# Reading mutations in a nanobody against a CGNR zinc finger protein

Target, a zinc finger CGNR domain-containing protein from Actinomycetota: MNTEATPPGAVSPEEARFNFRSGRLSLAFVATVGERWRGNHERLRTPADLARWYREAGLLDEPVAVTPAGLAEARTVREAVHRIAWSVIDGRRAAPSDEAVLNAAAEAPPLVPVLRSGARTLRPPARGGQRAALSTVARDAIELFAGAEAGRIRACASPECALLFVDTSRPGRRRWCSSDACGGRDRAAAYRRRRAARTQR

Starting nanobody binder, numbered sequentially: QVQLQESGGGLVQPGGSLRLSCAASGSITSGGLMGWYRQAPGKQREPVAISWNAGLTDYAEPVKGRFTISRDNAQNKVYLQMNSLKPEDTAVYYCWLANYELQLSSWGQGTQVTVSS

A model of the two together, with the target as the first chain:
């Protein structure tokens, strides 16, 4: 009997949870893949996952229609951002092809900032909500890599985490990812590994 | 498979110094980091010092100003100079390496550091 098996494609709420501890929109986008030291846990599995990420990232208040092509494009941009971030950490020049991917995404008109009751919100331009959201992410990456914070990009020292983040703390603080939030990610990863090991038996 | 080997541990009096060394068996100079963790009796393994390829370093707060990490990229070695040692520095010290291109997170076997009168 296979009644105990998890349906194909089912994801626990914890495995689907997005991580916004990076301190930067574009690095939070990179964090949609977890466990990059091992396994590459993909959190953007469907167009609906990406639409949910855009909402949770504060980019759009209303659901945006994301197509399968838009998801594929977003993943391509995400991986270019990840490789460029590591080039910065490594003290190397970014690959020209990665820069070209990022720049192409940034060409689309971004989300439009709107002041509402003293708070900044974002709305899509007249057309292209998903392209505008991706362009907004790409432009954040360009400003990060070309700006003063590039030298503050760090990889989490926790063996199970691999999160890239911007250290905005005073010198000597937050150099090590040891918070309860990082511990929560470690527990989720350990849970999935135990699940996978049990199904292999 | 990358192997990591620590050396340089031992017994030292409070206020003393030790220098730890870690050698890696392969080239790991892109897409990763190397460093030191420690595990004291009854505690979880914790980060001590991390070194990136571009000479960037991070230290755990309790060791700042007393420990210095350095790296020899040509030899794939990382060092930890430990000065002004205190009894609370007593632990097994592990060399650690992580690399996303290799999808690797690997530990050395550890070297004991004991700070005691």
């Amino acid at each position: 009997m296979n009644t105990e098996a998890t349906p194909p494609g089912a994801v626990s709420p914890e495995e689907a949870r997005f991580n916004f501890r990076s301190g930067r929109l574009s690095l939070a986008f990179v964090a949609t893949v977890g466990e990059r030291w091992r396994g590459n846990h993909e959190r953007l599995r469907t167009p609906a996952d990406l639409a949910r990420w855009y909402r949770e990232a504060g980019l759009l208040d209303e659901p945006v229609a994301v197509t399968p092509a838009g998801l594929a494009e977003a993943r391509t941009v995400r991986e270019a951002v990840h490789r460029i971030a590591w080039s910065v950490i490594d003290g190397r020049r970014a690959a020209p092809s990665d820069e070209a991917v990022l720049n192409a995404a940034a060409e689309a008109p971004p989300l439009v900032p709107v002041l509402r009751s003293g708070a900044r919100t974002l709305r899509p331009p007249a057309r292209g909500g998903q392209r505008a959201a991706l362009s907004t992410v790409a432009r954040d990456a360009i400003e990060l890599f070309a700006g003063a914070e590039a030298g503050r990009i760090r990889a989490c020292a926790s063996p199970e985490c691999a999160l890239l983040f911007v250290d905005t703390s005073r010198p000597g603080r937050r150099r090590w990812c040891s918070s309860d939030a990082c511990g929560g990610r470690d527990r989720a990863a350990a849970y999935r590994r135990r699940r996978a090991a049990r199904t292999q038996r | 498979q990358v192997q990591l080997q620590e050396s340089g541990g031992g017994l030292v009096q409070p206020g003393g110094s030790l220098r730890l060394s870690c050698a890696a068996s392969g080239s790991i100079t892109s897409g990763g980091l190397m460093g030191w963790y420690r595990q004291a009796p009854g505690k979880q393994r914790e980060p001590v010092a991390i070194s990136w390829n571009a000479g960037l370093t991070d230290y755990a707060e309790p060791v700042k100003g007393r420990f210095t990490i350095s790296r020899d990229n040509a030899q794939n070695k990382v060092y930890l100079q430990m000065n002004s040692l205190k009894p609370e520095d007593t632990a097994v010290y592990y060399c650690w390496l992580a690399n996303y291109e290799l999808q690797l997170s690997s530990w050395g076997q550890g070297t004991q550091v004991t700070v005691s009168s």

All structures and effects described here are model predictions, unverified by experiment.

## Variant 1

Problem: What is the predicted binding consequence of L33Y (CDR1) with A54G and L56R (CDR2)?

Solution: Enhanced binding is predicted, making this the current lead. Binder Leu33 only grazes the target, whereas Tyr33 packs against target Trp37 and Ala157 and hydrogen-bonds to the latter's backbone. Binder Gly54 makes little contact, and Arg56 lies against target Arg154 despite their like charges. The tyrosine plausibly contributes, but the pose shifts and no mutation is isolated.

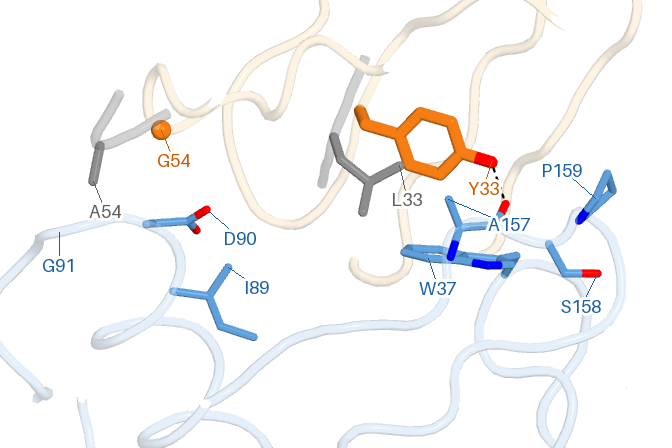
L33Y and A54G near target Trp37, Asp90 and Ala157, with old side chains gray, new ones orange and target residues blue. The close-ups each come from a single predicted structure, whose polar contacts are dashed; the text goes by what most predictions agree on, which may be fewer bonds.

## Variant 2

Problem: Rate G31W (CDR1), G54Y and R56Q (CDR2), and W96V (CDR3) together for predicted affinity.

Solution: Strongly negative, most likely. The model finds no reliable pose. In the current lead, the binder's Gly31 backbone hydrogen-bonds to target Asp90, and Trp96 rests on target Pro159. Bulk may crowd the first contact, while valine may fall short of the second.

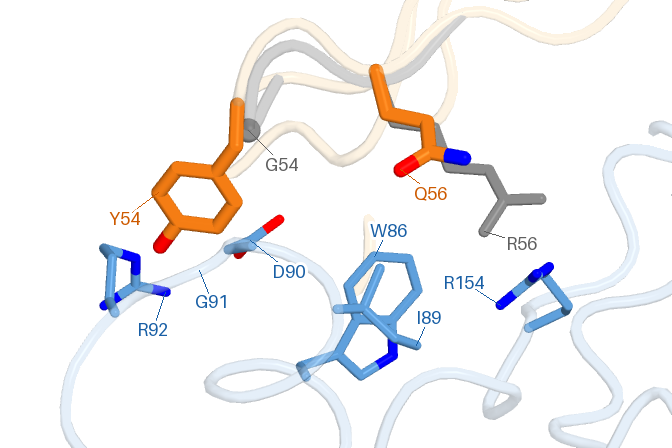
G54Y and R56Q laid onto the current lead's pose, near target Asp90 and Arg154.

## Variant 3

Problem: With S30G (CDR1), would the modelled complex be more or less stable?

Solution: More stable, by prediction, and this becomes the current lead. Binder Ser30 packs against target Arg92, while Gly30 merely brushes target Asp90. Binder Trp52 gains contact with target Trp37, so glycine's flexibility may let the neighbouring loops settle.

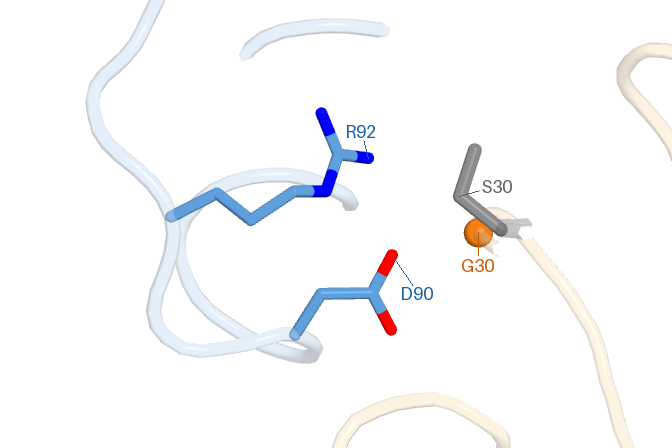
S30G beside target Asp90 and Arg92.

## Variant 4

Problem: Does Y59L (CDR2) with L104Q (CDR3) help or hurt predicted binding?

Solution: It hurts in the model, so the current lead stays. Binder Leu59 gains a backbone hydrogen bond to target Arg175, and Gln104 keeps leucine's backbone bond with target Trp37. However, binder Tyr33 loses its packing on target Ala157, and Trp52 on target Trp37, which may outweigh the gain.

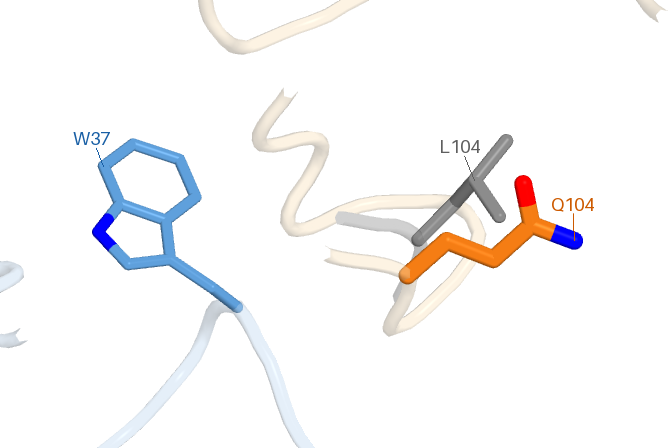
L104Q beside target Trp37.

## Variant 5

Problem: What is the expected binding outcome of Y33V (CDR1) with W52Y (CDR2)?

Solution: Probably much diminished binding, the model predicts. Binder Val33 loses tyrosine's packing and hydrogen bond. Binder Tyr52 keeps target Trp86, reaches Ile89 and bonds to the Ala155 backbone, but gives up Trp37 and Ala157. Neither smaller side chain covers those two target residues, a likely cause.

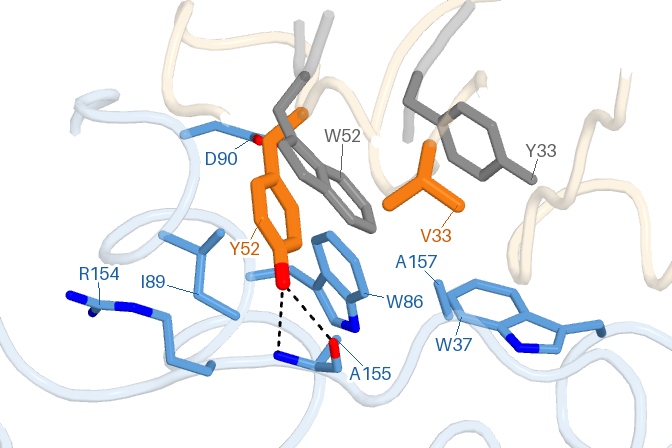
W52Y and Y33V among target Trp37, Trp86, Ala155 and Ala157.

## Variant 6

Problem: Summarise the predicted binding consequence of Y100D, E101D and L104F, all in CDR3.

Solution: Greatly reduced binding is predicted, with no dependable pose. Binder Tyr100 lies against target Arg36, Trp37, His82 and Trp86 in the current lead. Burying aspartate's charge among those rings could be costly, though the other mutations may share the blame.

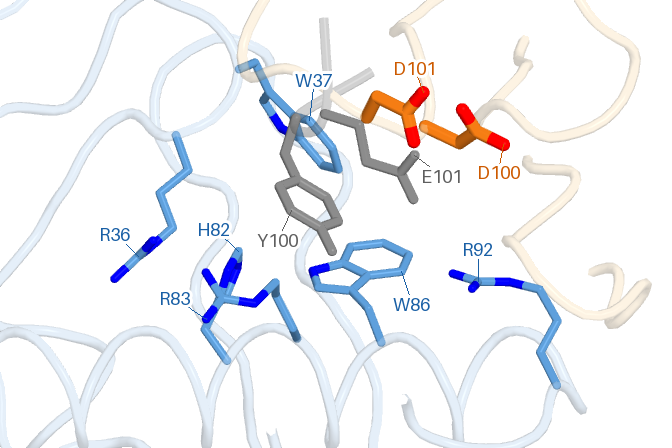
Y100D and E101D laid onto the current lead's pose, near target Trp37, Trp86 and Arg92.

## Variant 7

Problem: Is Y33M (CDR1), W52Y (CDR2), N99D and S105Y (CDR3) a positive, negative or null set for predicted affinity?

Solution: Negative, most likely. Binder Met33 still packs on target Trp37 but cannot make tyrosine's hydrogen bond, and both it and Tyr52 lose target Ala157. Binder Asp99 remains peripheral, while Tyr105 trades serine's hydrogen bond to target Arg38 for broader packing. A new salt bridge from binder Asp58 to target Arg154 apparently cannot compensate.

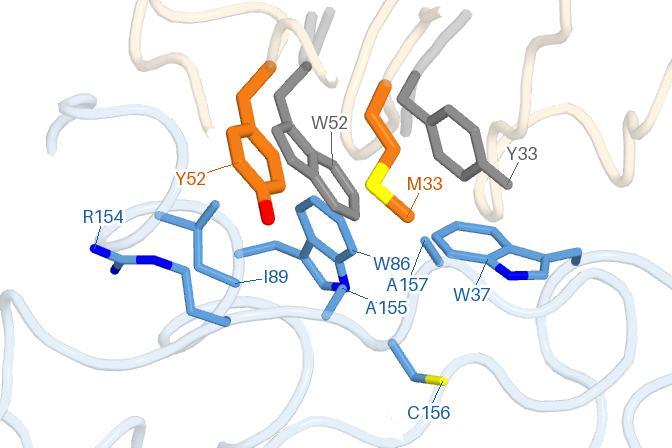
W52Y and Y33M near target Trp37, Trp86 and Ala157.

## Variant 8

Problem: If Y33L (CDR1), R56S (CDR2) and A98G (CDR3) go in, is the modelled complex more or less stable?

Solution: Much less stable, by prediction, and no convincing pose emerges. Binder Tyr33 and Ala98 both pack on target Trp37 in the current lead, so shrinking them together may leave that ring poorly held. Serine also removes binder Arg56's long side chain from beside target Arg154.

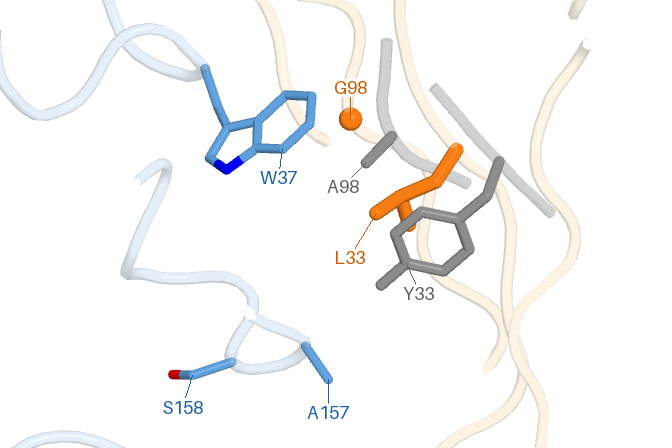
Y33L and A98G near target Trp37 and Ala157.

## Variant 9

Problem: Does combining G32V (CDR1), W52I (CDR2) and W96Y (CDR3) help or hurt predicted binding?

Solution: It hurts badly in the model, which cannot place the binder reliably. Isoleucine probably cannot match binder Trp52's span across target Trp37, Trp86, Ala155 and Ala157. Binder Val32 also adds bulk near those tryptophans, and Tyr96 offers target Pro159 a smaller ring.

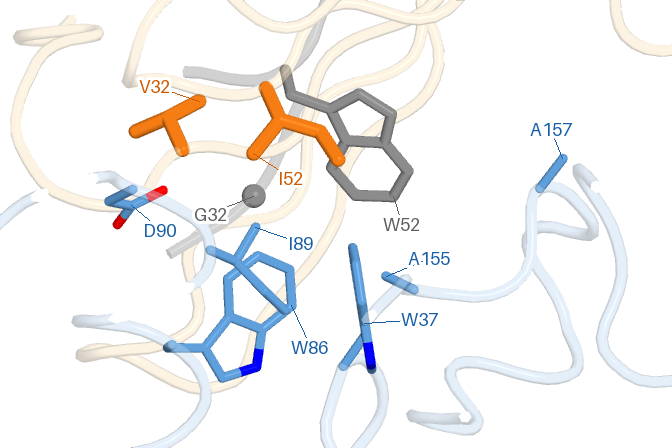
W52I and G32V near target Trp37, Trp86 and Ala157.

## Variant 10

Problem: What binding outcome is expected from Y59H (CDR2) with L104V (CDR3)?

Solution: Probably improved binding, and this prediction makes it the current lead. Binder His59 has no lasting target contact, and Val104 preserves the backbone bond with target Trp37. Neighbouring binder Gln103 gains hydrogen bonds to target Asn40 and the backbones of Arg36 and Gly39, suggesting a better-seated CDR3 despite some lost packing.

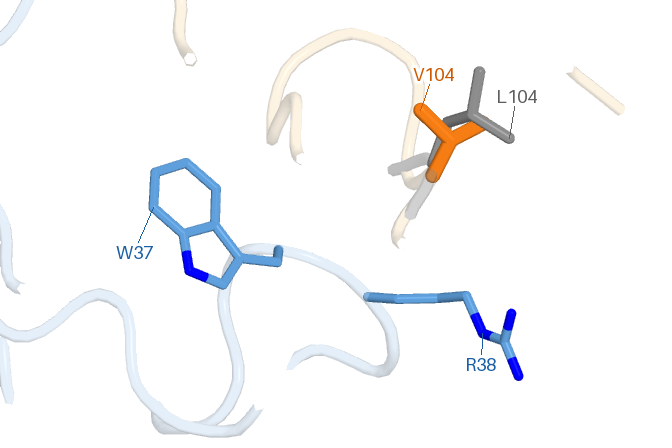
L104V beside target Trp37 and Arg38.

## Variant 11

Problem: What is the predicted binding consequence of H59Y (CDR2) with A98G and E101I (CDR3)?

Solution: Sharply reduced binding is predicted, without a trustworthy pose. The mutations remove binder Ala98's methyl group from target Trp37 and Glu101's salt bridge to target Arg92, although that glutamate also sits near the like-charged target Asp90. These contacts do not settle the cause.

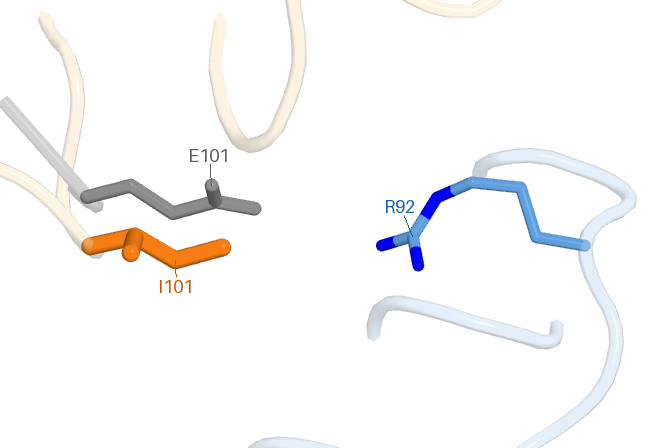
E101I beside target Arg92.

## Variant 12

Problem: Rate G31R (CDR1) as positive, negative or null for predicted affinity.

Solution: Strongly negative, most likely. Binder Arg31 loses glycine's backbone bond to target Asp90 and approaches the equally positive target Arg92. The pose shifts, breaking binder Tyr33's hydrogen bond to target Ala157. As tryptophan here also belongs to a poorly rated variant, size may matter alongside charge.

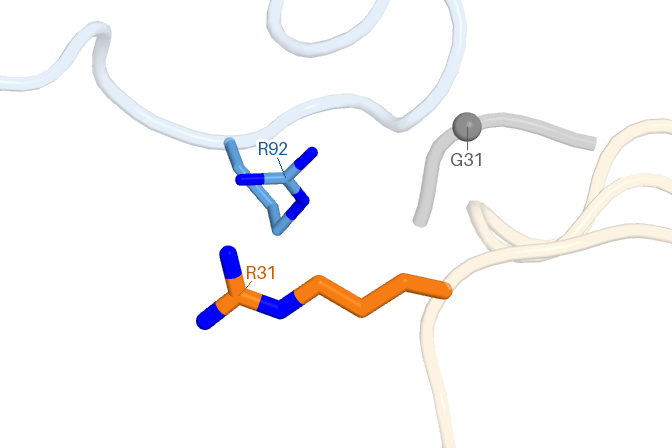
G31R beside target Arg92, with the earlier binder laid onto the new pose.

## Variant 13

Problem: Would H59Y (CDR2) with A98G, Y100A and E101I (CDR3) make the modelled complex more or less stable?

Solution: More stable, by prediction, so this becomes the current lead. Binder Ala100 stays against target Trp37 and Trp86, and Ile101 swaps the salt bridge for packing on target Arg83 and Trp86. Binder Tyr59's backbone bonds to target Arg175, and Trp96 reaches target Trp37 as Gly98 withdraws.

Only Y100A separates this from variant 11, so it is decisive in this combination. Removing the ring may make room for isoleucine on the target's helix.

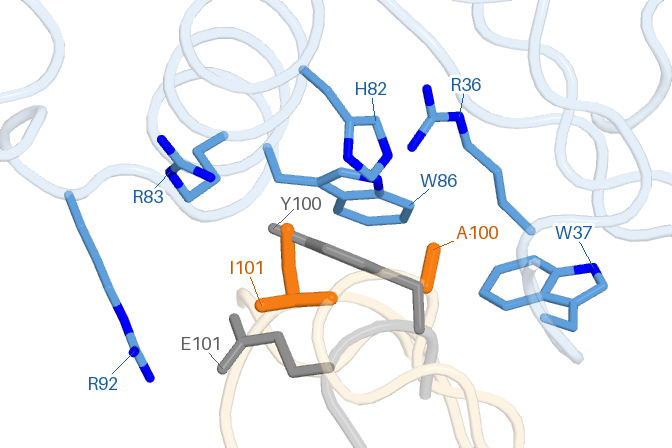
Y100A and E101I near target Trp37, Arg83 and Trp86.

## Variant 14

Problem: Does G30V (CDR1) with W96S (CDR3) help or hurt predicted binding?

Solution: It hurts severely in the model, leaving no credible pose. Serine is probably too small to bridge target Trp37 and Pro159 as binder Trp96 does, and valine may stiffen the binder's loop near target Asp90.

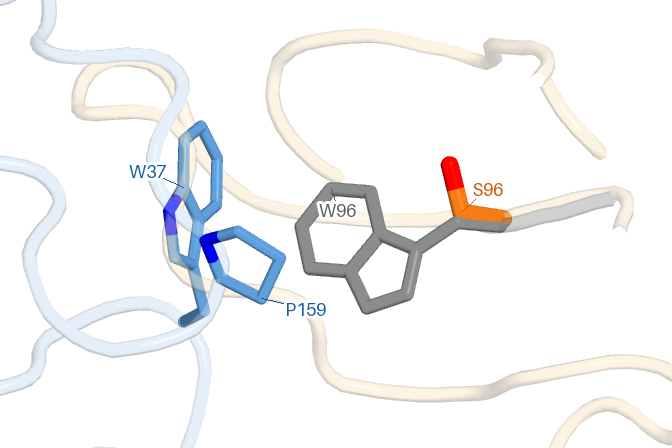
W96S laid onto the current lead's pose, near target Trp37 and Pro159.

## Variant 15

Problem: What is the expected binding outcome of Y33E (CDR1), G54Q (CDR2), Q103P and S105L (CDR3)?

Solution: Probably far weaker binding, as the model settles on no firm pose. Binder Glu33 replaces a ring with a charge, which likely suits target Trp37 and Ala157 poorly. Proline may also distort CDR3 where binder Gln103 meets target Gly39, though no mutation can be singled out.

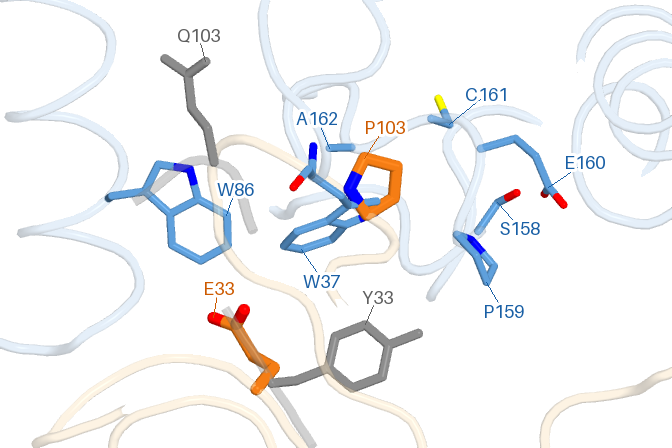
Q103P and Y33E laid onto the current lead's pose, near target Trp37, Trp86 and Pro159.

## What this target wants

Variant 13 is the best overall, predicted to bind far better than the start. It carries S30G, L33Y, A54G, L56R, A98G, Y100A, E101I and L104V.

Final sequence: QVQLQESGGGLVQPGGSLRLSCAASGSITGGGYMGWYRQAPGKQREPVAISWNGGRTDYAEPVKGRFTISRDNAQNKVYLQMNSLKPEDTAVYYCWLGNAILQVSSWGQGTQVTVSS

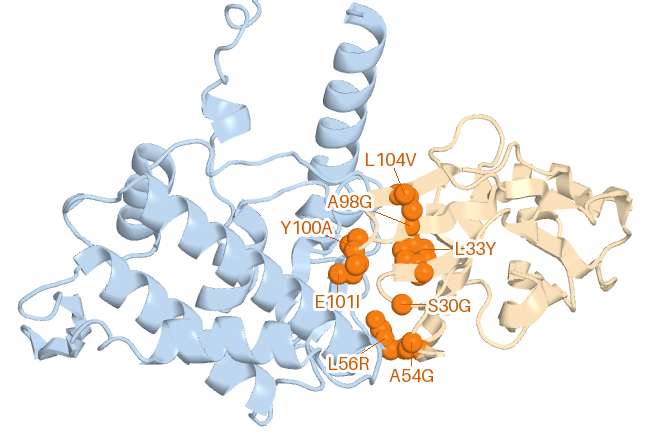
The final complex, with the target pale blue, the binder pale orange and side chains that differ from the start as orange spheres.

The predictions favor aromatic cover for target Trp37, Trp86, Ala157 and Pro159, supplied by binder Tyr33, Trp52 and Trp96, with support from framework Tyr37 and Trp107. Both binder tyrosines also hydrogen-bond to the target's Ala157 backbone.

Near target Asp90, they favor glycine at binder positions 30 and 31. In CDR3, they favor a small residue at 100 paired with a hydrophobic one at 101, and valine at 104, whose backbone bonds with target Trp37.

They argue against arginine at binder position 31 and against the Gly98 and Ile101 combination while Tyr100 remains. Shrinking the aromatics at 33, 52 or 96, or placing acids at 33 or 100, also looks unfavorable, though that evidence comes only from combined mutations.